Q: A lone phenylalanine sits among the helix leucines at this site. What protein does it belong to, and what faces it?

A: It belongs to the target, the tellurite resistance protein TerB from Paracoccaceae, possibly just one domain of it. Facing it is a nanobody. All the structures and binding outcomes here are computed, and none is measured.

Q: Then these are the two chains.

Target: MSAVRGAEAVAKITTLPLHEALVIGALRARCDGAAAHGTFVDELAGLMGPATAERIEAALDGFFDLVLRHGRRPVLRHSASCACVGADEAVLAHLVSIATGGDSEDAMLMACLLVRADMAPAVVSQARLLGLELQRGTPDHPHPPAVQGRAVTLH

Starting nanobody: EVQLVESGGGLVQPGGSLRLSCAASGVTFSTIAMGWFRQAPGKGREFVATHIKFFRIDRTNYADSVKGRFTISRDNAGNSVYLQMNSLRAEDTAVYYCLFSKNWDVEPGSRYDYWGQGTQVTVSS

The predicted pose of the binder on its target:
Amino acid sequence: MSAVRGAEAVAKITTLPLHEALVIGALRARCDGAAAHGTFVDELAGLMGPATAERIEAALDGFFDLVLRHGRRPVLRHSASCACVGADEAVLAHLVSIATGGDSEDAMLMACLLVRADMAPAVVSQARLLGLELQRGTPDHPHPPAVQGRAVTLH
Amino acid sequence: EVQLVESGGGLVQPGGSLRLSCAASGVTFSTIAMGWFRQAPGKGREFVATHIKFFRIDRTNYADSVKGRFTISRDNAGNSVYLQMNSLRAEDTAVYYCLFSKNWDVEPGSRYDYWGQGTQVTVSS
Repeated sequence: MSAVRGAEAVAKITTLPLHEALVIGALRARCDGAAAHGTFVDELAGLMGPATAERIEAALDGFFDLVLRHGRRPVLRHSASCACVGADEAVLAHLVSIATGGDSEDAMLMACLLVRADMAPAVVSQARLLGLELQRGTPDHPHPPAVQGRAVTLH
Repeated sequence: EVQLVESGGGLVQPGGSLRLSCAASGVTFSTIAMGWFRQAPGKGREFVATHIKFFRIDRTNYADSVKGRFTISRDNAGNSVYLQMNSLRAEDTAVYYCLFSKNWDVEPGSRYDYWGQGTQVTVSS
């Protein structure tokens, strides 16, 4: 029953920032196997160019290796064609956003929900690296302007 | 280099149909969003429809005012997007613009967005 909750639909993928949708797509492709992963990388290269896609692929691999190996429980995902975002998928993608924005305390708390506490700093570090590479691949890519200064004052 | 050319506009009576086409050149077909906006005289550009595709996600969205009457489709082989407009009404009168975007979020003037020059649709009896 708890595994079903991790798969519970909490959003539509098209309502997320592009970088979050890319993290989810990469997770689904990784879990579907080498052919699906190859298709995802090819589409990423078409979107951002082959050099940028290679750096993002490496960052994705590093992030998922840590999160999936040291996870408190299996991460549930939706099928690659599903327009819905599962709760586990949303947490993974949002962690990348928070880690990139420099709100390290919130990122650490989110990482502790996903992995053992002793691995949370490494996961946050990899999430930040991934987020920064995604920013380079999408020049208008959203990121919070006041992550260090508190975004709450800028809304 | 990137050029979008709309066609298929014209004068039509209420209840009639038109099919708009937008042909793209100078772009590879890895764009995430294709869509249509419209602009009535004296108004800002209004969202009409989008078709979003990335890694097996395939989704259409429509403005409430056109749901059930308009259908967006795309032909990736021909770098084209289409808008089938049925049951046209006077309030559908506008210049229709096609859009290609590398982003989910389509906004006028973005560096990621490519806009055509527009095609006039006039619904009048």

How do they meet?

A: Numbering each chain sequentially, with no antibody scheme, that phenylalanine is Phe40. The nanobody's CDR2 loop covers it, while CDR1 and CDR3 reach the target's Leu18 and Leu47. Each variant is compared with the parent, the best design so far. Mutations are always in the nanobody.

Q: In CDR1, Ser30 rests on the target's Gly46 and hydrogen-bonds to its backbone. What does S30I do?

A: It is predicted to be deleterious, and no reliable pose emerges. Isoleucine has no hydroxyl and may be too bulky so close to the target's backbone.

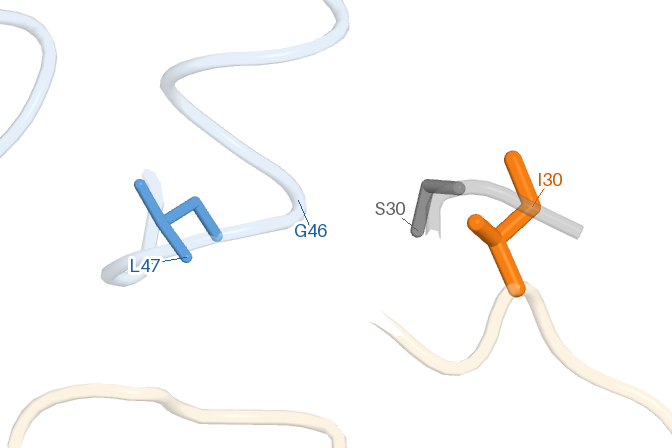
S30I beside the target's Gly46 and Leu47, with the old side chain gray, the new one orange and target residues blue. Each close-up shows one of several predicted models, with close polar atoms joined by dashes; some don't hold up in repeat predictions, and the text doesn't count them.

Q: Ile52, in CDR2, lies against the target's Thr14. How does I52S fare?

A: The modelled interface deteriorates, leaving the nanobody's placement uncertain. A small polar serine probably cannot replace isoleucine's nonpolar contact.

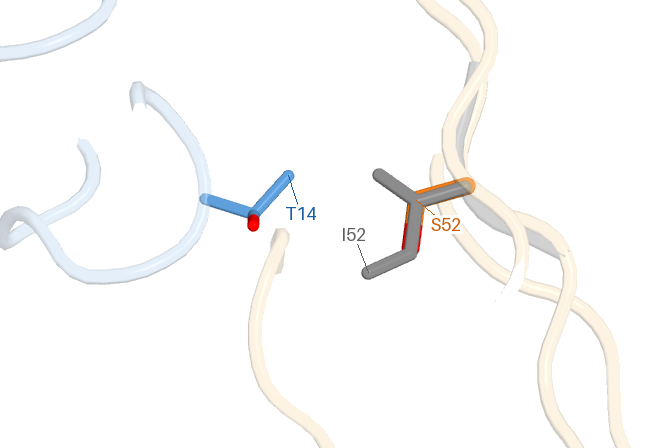
I52S overlaid on the parent's pose, near the target's Thr14.

Q: F55V/Y112F changes two rings. Phe55 in CDR2 touches the target's Ala29, Ala36, Thr39, Phe40, Glu43 and Ala80, while Tyr112 in CDR3 meets Thr138 and Pro139. What happens?

A: The pair is predicted to be deleterious, with no dependable pose. Valine would cover much less of that broad patch, but the lost tyrosine hydroxyl could also matter.

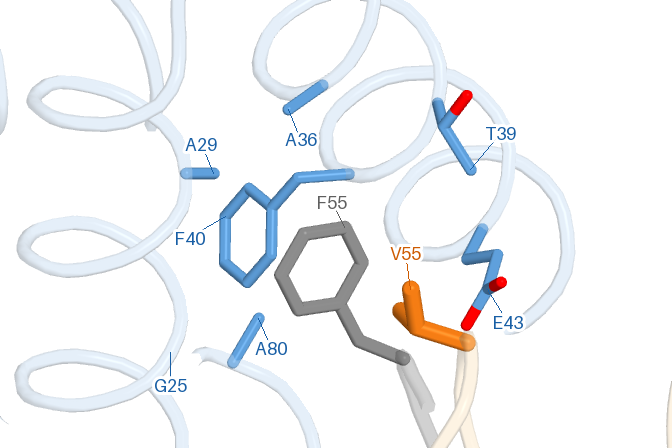
F55V overlaid on the parent's pose, among target residues including Thr39, Phe40 and Glu43.

Q: What about S30D, at the serine bonded to the target's Gly46?

A: The modelled interface deteriorates and the pose becomes doubtful. Aspartate normally cannot donate a hydrogen bond, and its charge may sit poorly near backbone carbonyls and the target's Glu43.

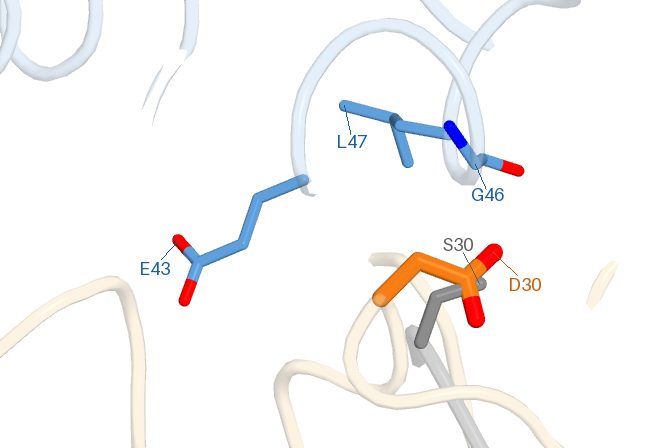
S30D with the target's Glu43, Gly46 and Leu47.

Q: Phe54 lies on the target's Leu22 and Phe40, next to Phe55 and its broad patch. What comes of F54N/F55Y?

A: Together they are predicted to be deleterious, and no trustworthy arrangement appears. Both add polarity to a largely greasy contact, a plausible cause, though their effects cannot be separated.

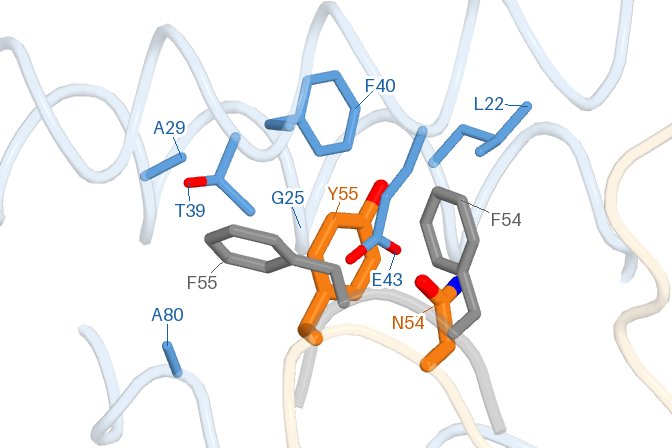
F54N/F55Y overlaid on the parent's pose, near the target's Leu22, Phe40 and Glu43.

Q: Ile32 in CDR1 spans the target's Leu18 and Leu47, and Tyr112 still meets Thr138 and Pro139. And I32M/Y112F?

A: The modelled interface deteriorates, without a settled pose. Flexible methionine may fit between the leucines less neatly, but Y112F could equally be responsible.

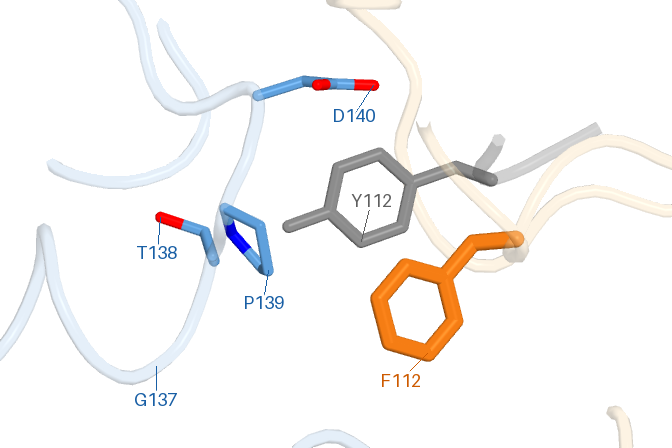
Y112F overlaid on the parent's pose, beside the target's Thr138, Pro139 and Asp140.

Q: Phe29, in CDR1, has no consistent contact with the target. What does F29Y do?

A: It is predicted to be beneficial, and this variant becomes the parent. Tyr29 lies against the target's Leu47, Met48 and Gly49, and the pose shifts. The nanobody's Thr50 and Ile52 now reach Leu154 in the target's C-terminal tail, Thr50 with a hydrogen bond to its backbone. Ser30 loses its packing on Gly46, and Phe55 loses Ala80 and a backbone hydrogen bond to Glu43. The hydroxyl may suit a partly exposed edge, and the gain may owe much to the new pose.

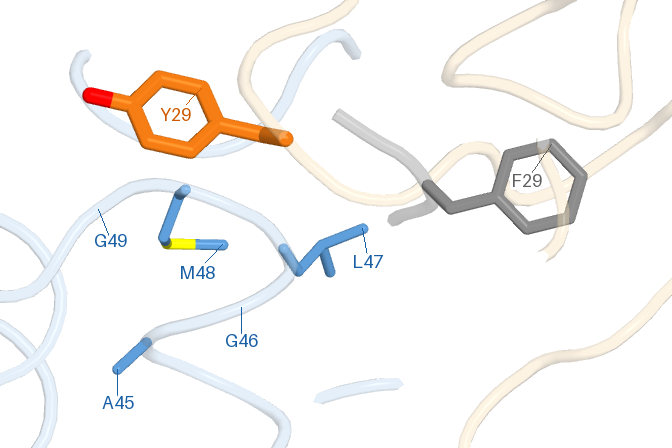
F29Y, with the old binder overlaid on the new pose, beside the target's Leu47, Met48 and Gly49.

Q: Arg111, in CDR3, has no steady target contact either. How does R111L turn out?

A: It is predicted to be strongly deleterious, with no credible pose. Target contacts do not explain this; the arginine may help shape its own loop.

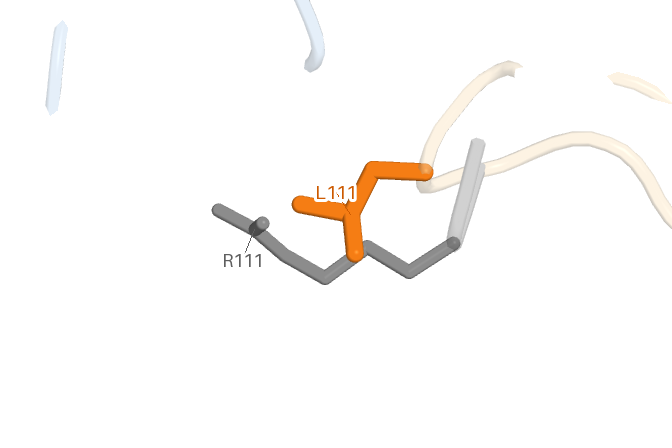
R111L overlaid on the parent's pose, with no target residue close enough to draw.

Q: Val106 in CDR3 pairs its backbone with the target's Val152 and leans on Leu154. What of V106Q?

A: The modelled interface deteriorates sharply, and the placement is unresolved. Glutamine is polar and lacks valine's branching near the backbone, which may favor an extended shape for pairing with the tail.

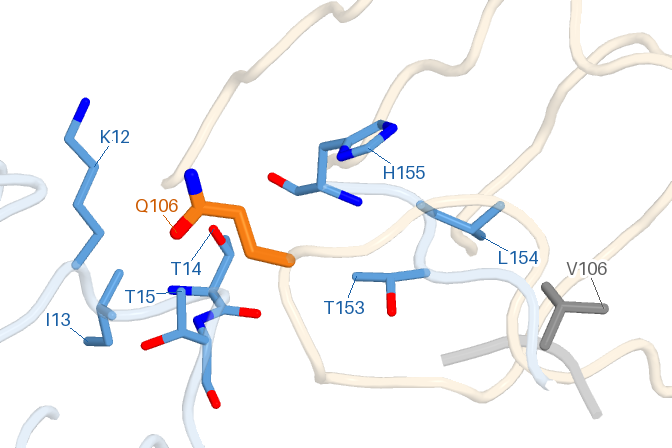
V106Q overlaid on the parent's pose, near target residues including Thr153, Leu154 and His155.

Q: Thr50, in CDR2, touches the target's Leu154 and bonds to its backbone. What follows from T50P?

A: The change is predicted to be highly deleterious, and no firm pose results. Proline has neither a hydroxyl nor a backbone NH, so it could both remove that bond and distort the nanobody's strand.

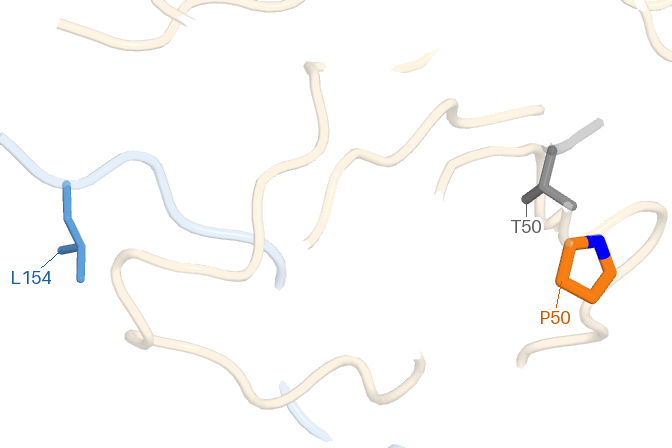
T50P next to the target's Leu154.

Q: How about I32V, where isoleucine bridges the target's Leu18 and Leu47?

A: The modelled interface deteriorates. Val32 keeps only Leu18, apparently too short to reach both. The pose shifts, and although Phe55 picks up the target's Leu22 and Leu47, Thr50 loses its bond to the tail and the framework's Phe37 leaves Val152.

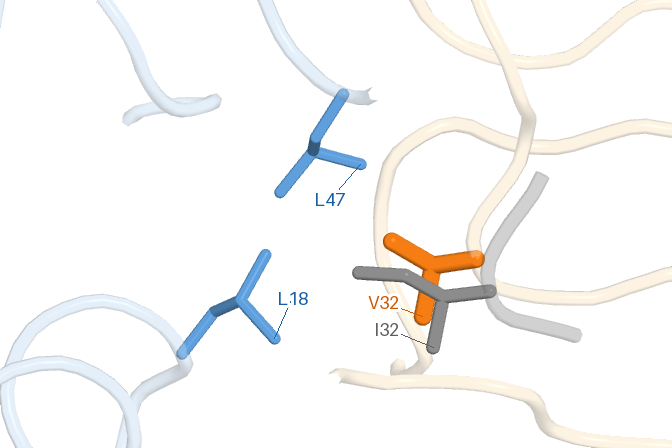
I32V with the target's Leu18 and Leu47.

Q: Val106 still holds the target's Val152 and Leu154. What does V106I do?

A: It is predicted to be neutral, so the parent stays. Ile106 makes no consistent contact, and the Thr50 bond, the Ile52 contact with Leu154 and a bond from the nanobody's Asn103 to His141 all disappear. The contacts do not explain the even result, though isoleucine keeps the nonpolar branching that glutamine lacks.

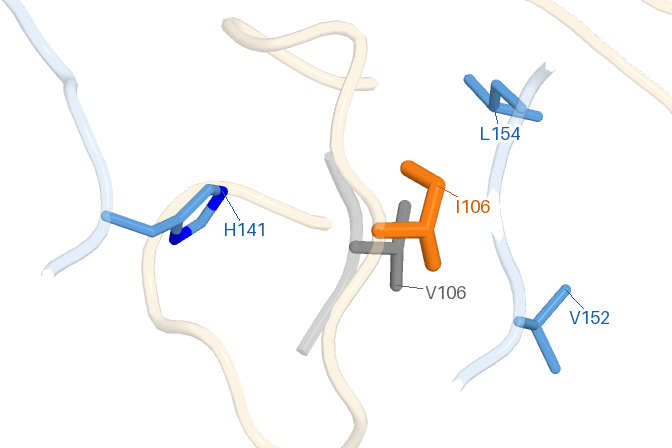
V106I with the target's His141, Val152 and Leu154.

Q: Glu107, in CDR3, rests against the target's His141. And E107N?

A: Here the modelled interface deteriorates. Asn107 has no lasting contact, the pose shifts, and the nanobody's Phe37, Thr50 and Leu99 each lose an interaction with Leu154. Glutamate's reach or charge may help position the stretch leading into the tail.

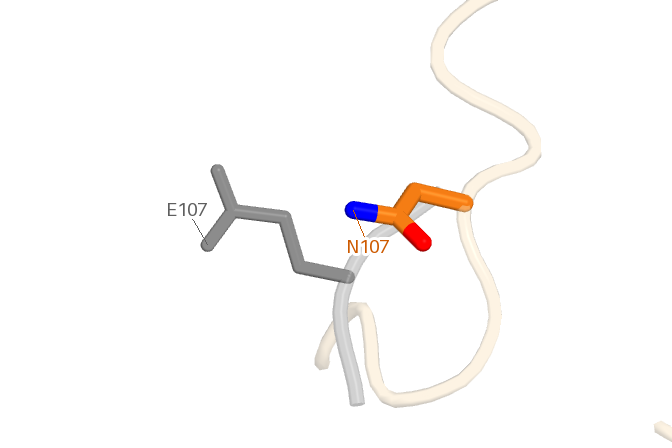
E107N, with the old binder overlaid on the new pose and no target residue near enough to draw.

Q: Tyr29 covers the target's Leu47, Met48 and Gly49. What is the effect of Y29N?

A: It is predicted to be deleterious, with an uncertain pose. Asparagine offers polarity without a ring, which suggests that tyrosine's advantage needs its broad surface as well as its hydroxyl.

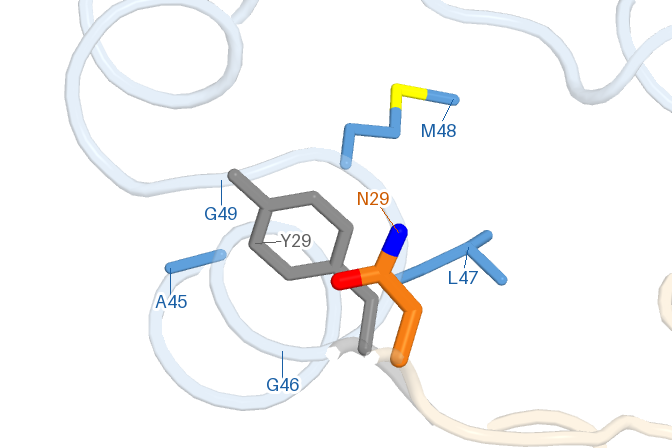
Y29N beside the target's Leu47, Met48 and Gly49.

Q: Asn103 in CDR3 hydrogen-bonds to the target's Pro139 backbone and to His141, which it also lies against. What does N103R bring?

A: The modelled interface deteriorates severely, and no convincing pose remains. Arginine is probably too long to reproduce the close bonds of a compact amide.

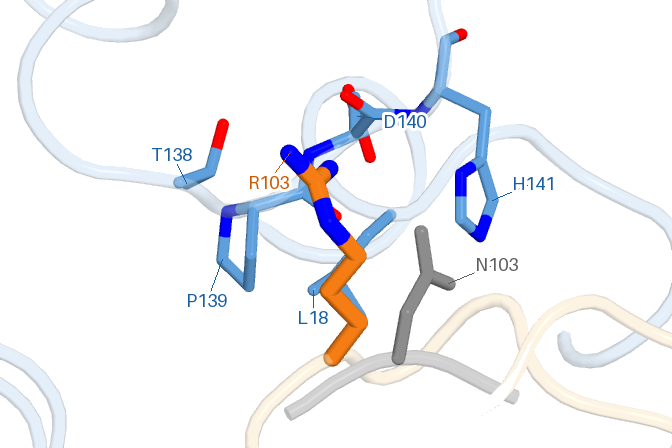
N103R overlaid on the parent's pose, near the target's Leu18, Pro139 and His141.

Q: Ile57, in CDR2, touches the target's Ile13 and Ser81. How does I57L compare?

A: The modelled interface improves, and I57L joins F29Y in the parent. Leu57 settles on the target's Ala83 instead. The nanobody's Phe54 takes up Ile13 and Lys102 gains Leu47, while Tyr29 loses its contacts. With size and greasiness unchanged, the likely cause is shape: leucine branches farther out and may leave room for Phe54.

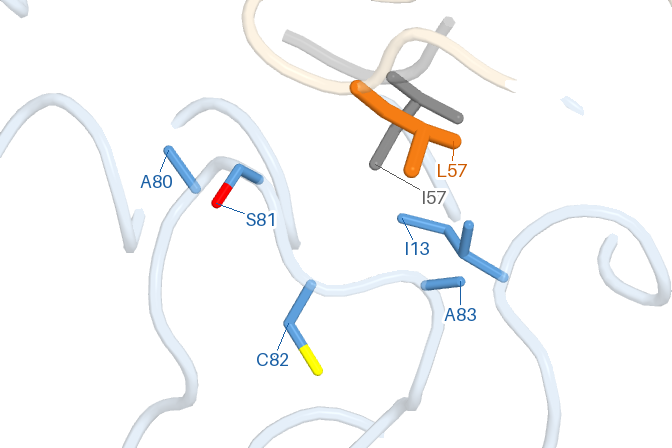
I57L with the target's Ile13, Ser81 and Ala83.

Q: In this parent, Ser30 shares a backbone-to-backbone hydrogen bond with the target's Gly46. What about S30H?

A: It is predicted to be deleterious. His30 keeps that bond and packs against Gly46, but the pose shifts, and the nanobody's Phe37, Thr50 and Ile52 come off Leu154. Taken with isoleucine and aspartate, this suggests that the spot suits something as small as serine.

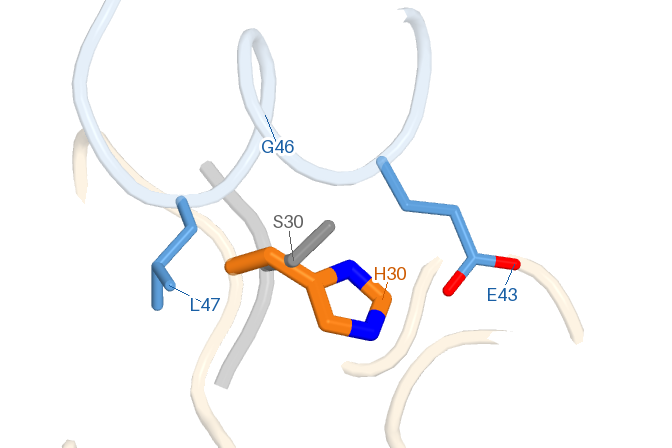
S30H with the target's Glu43, Gly46 and Leu47.

Q: K102R/D105R alters CDR3. Lys102 bonds to the target's Leu47 backbone and touches Leu47 and Pro139, while Asp105 bonds through its own backbone to His141. What results?

A: The modelled interface improves greatly, and both mutations are kept. Arg102 retains the Leu47 bond and the Pro139 contact. Arg105 retains the His141 bond, stretches along His141, Pro144 and Pro145, and bonds to the backbone of His143. Tyr29 regains Leu47 and Met48, and Ser30 adds a bond to Gly46, while the nanobody's Asn61 and Leu99 lose tail contacts. Arginine's long stem and hydrogen-bond donors plausibly suit this proline-rich loop, but neither mutation appears alone, so the credit stays with the pair.

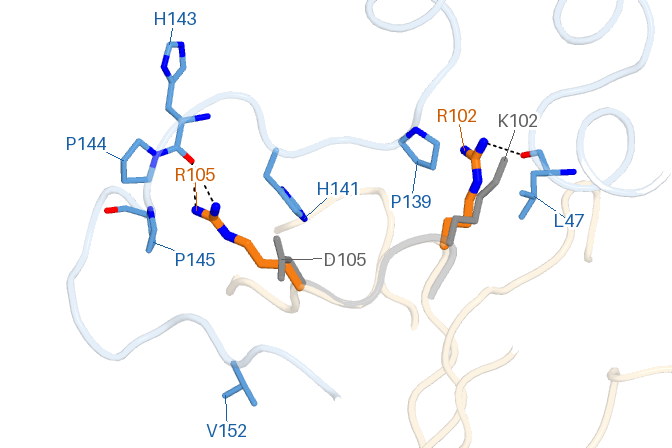
K102R/D105R with target residues including Leu47, Pro139, His141, His143, Pro144 and Pro145.

Q: Which design comes out best overall?

A: The one carrying F29Y/I57L/K102R/D105R. Its interface is confidently modelled and is predicted to be far better than the starting one.

Final nanobody: EVQLVESGGGLVQPGGSLRLSCAASGVTYSTIAMGWFRQAPGKGREFVATHIKFFRLDRTNYADSVKGRFTISRDNAGNSVYLQMNSLRAEDTAVYYCLFSRNWRVEPGSRYDYWGQGTQVTVSS

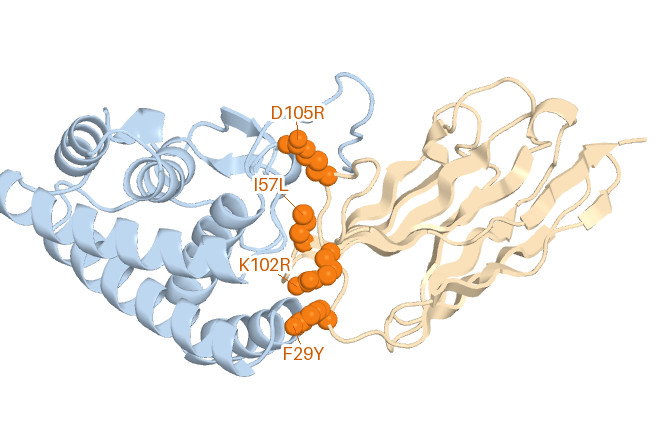
The final complex, with the target pale blue, the binder pale orange and side chains that differ from the start as orange spheres.

Q: So what does this target want from a binder?

A: The predictions favor nonpolar cover for its helices. The nanobody's Phe54, Phe55, Trp104 and Ile32 together cover the target's Ile13, Leu18, Ala21, Leu22, Phe40 and Leu47, with Lys53 forming a salt bridge to Glu43. Around that patch they favor tyrosine at binder position 29, a small serine at 30 and leucine at 57.

They also favor holding the target's tail. The binder's Phe37, Phe47, Thr50, Ile52 and Val106 gather around Leu154, and position 106 appears to need a branched nonpolar residue. Along the target's loop from Pro139 to Pro145, they prefer a compact Asn103, Glu107, and arginines at 102 and 105 as a pair.

The changes they disfavor are bulk at binder positions 30 and 103, shorter side chains at 29, 32, 52 and 107, proline at 50, glutamine at 106, and paired mutations that shrink the CDR2 rings or make them polar. Arg111 is also best left in place in these models, even though it makes no steady contact with the target.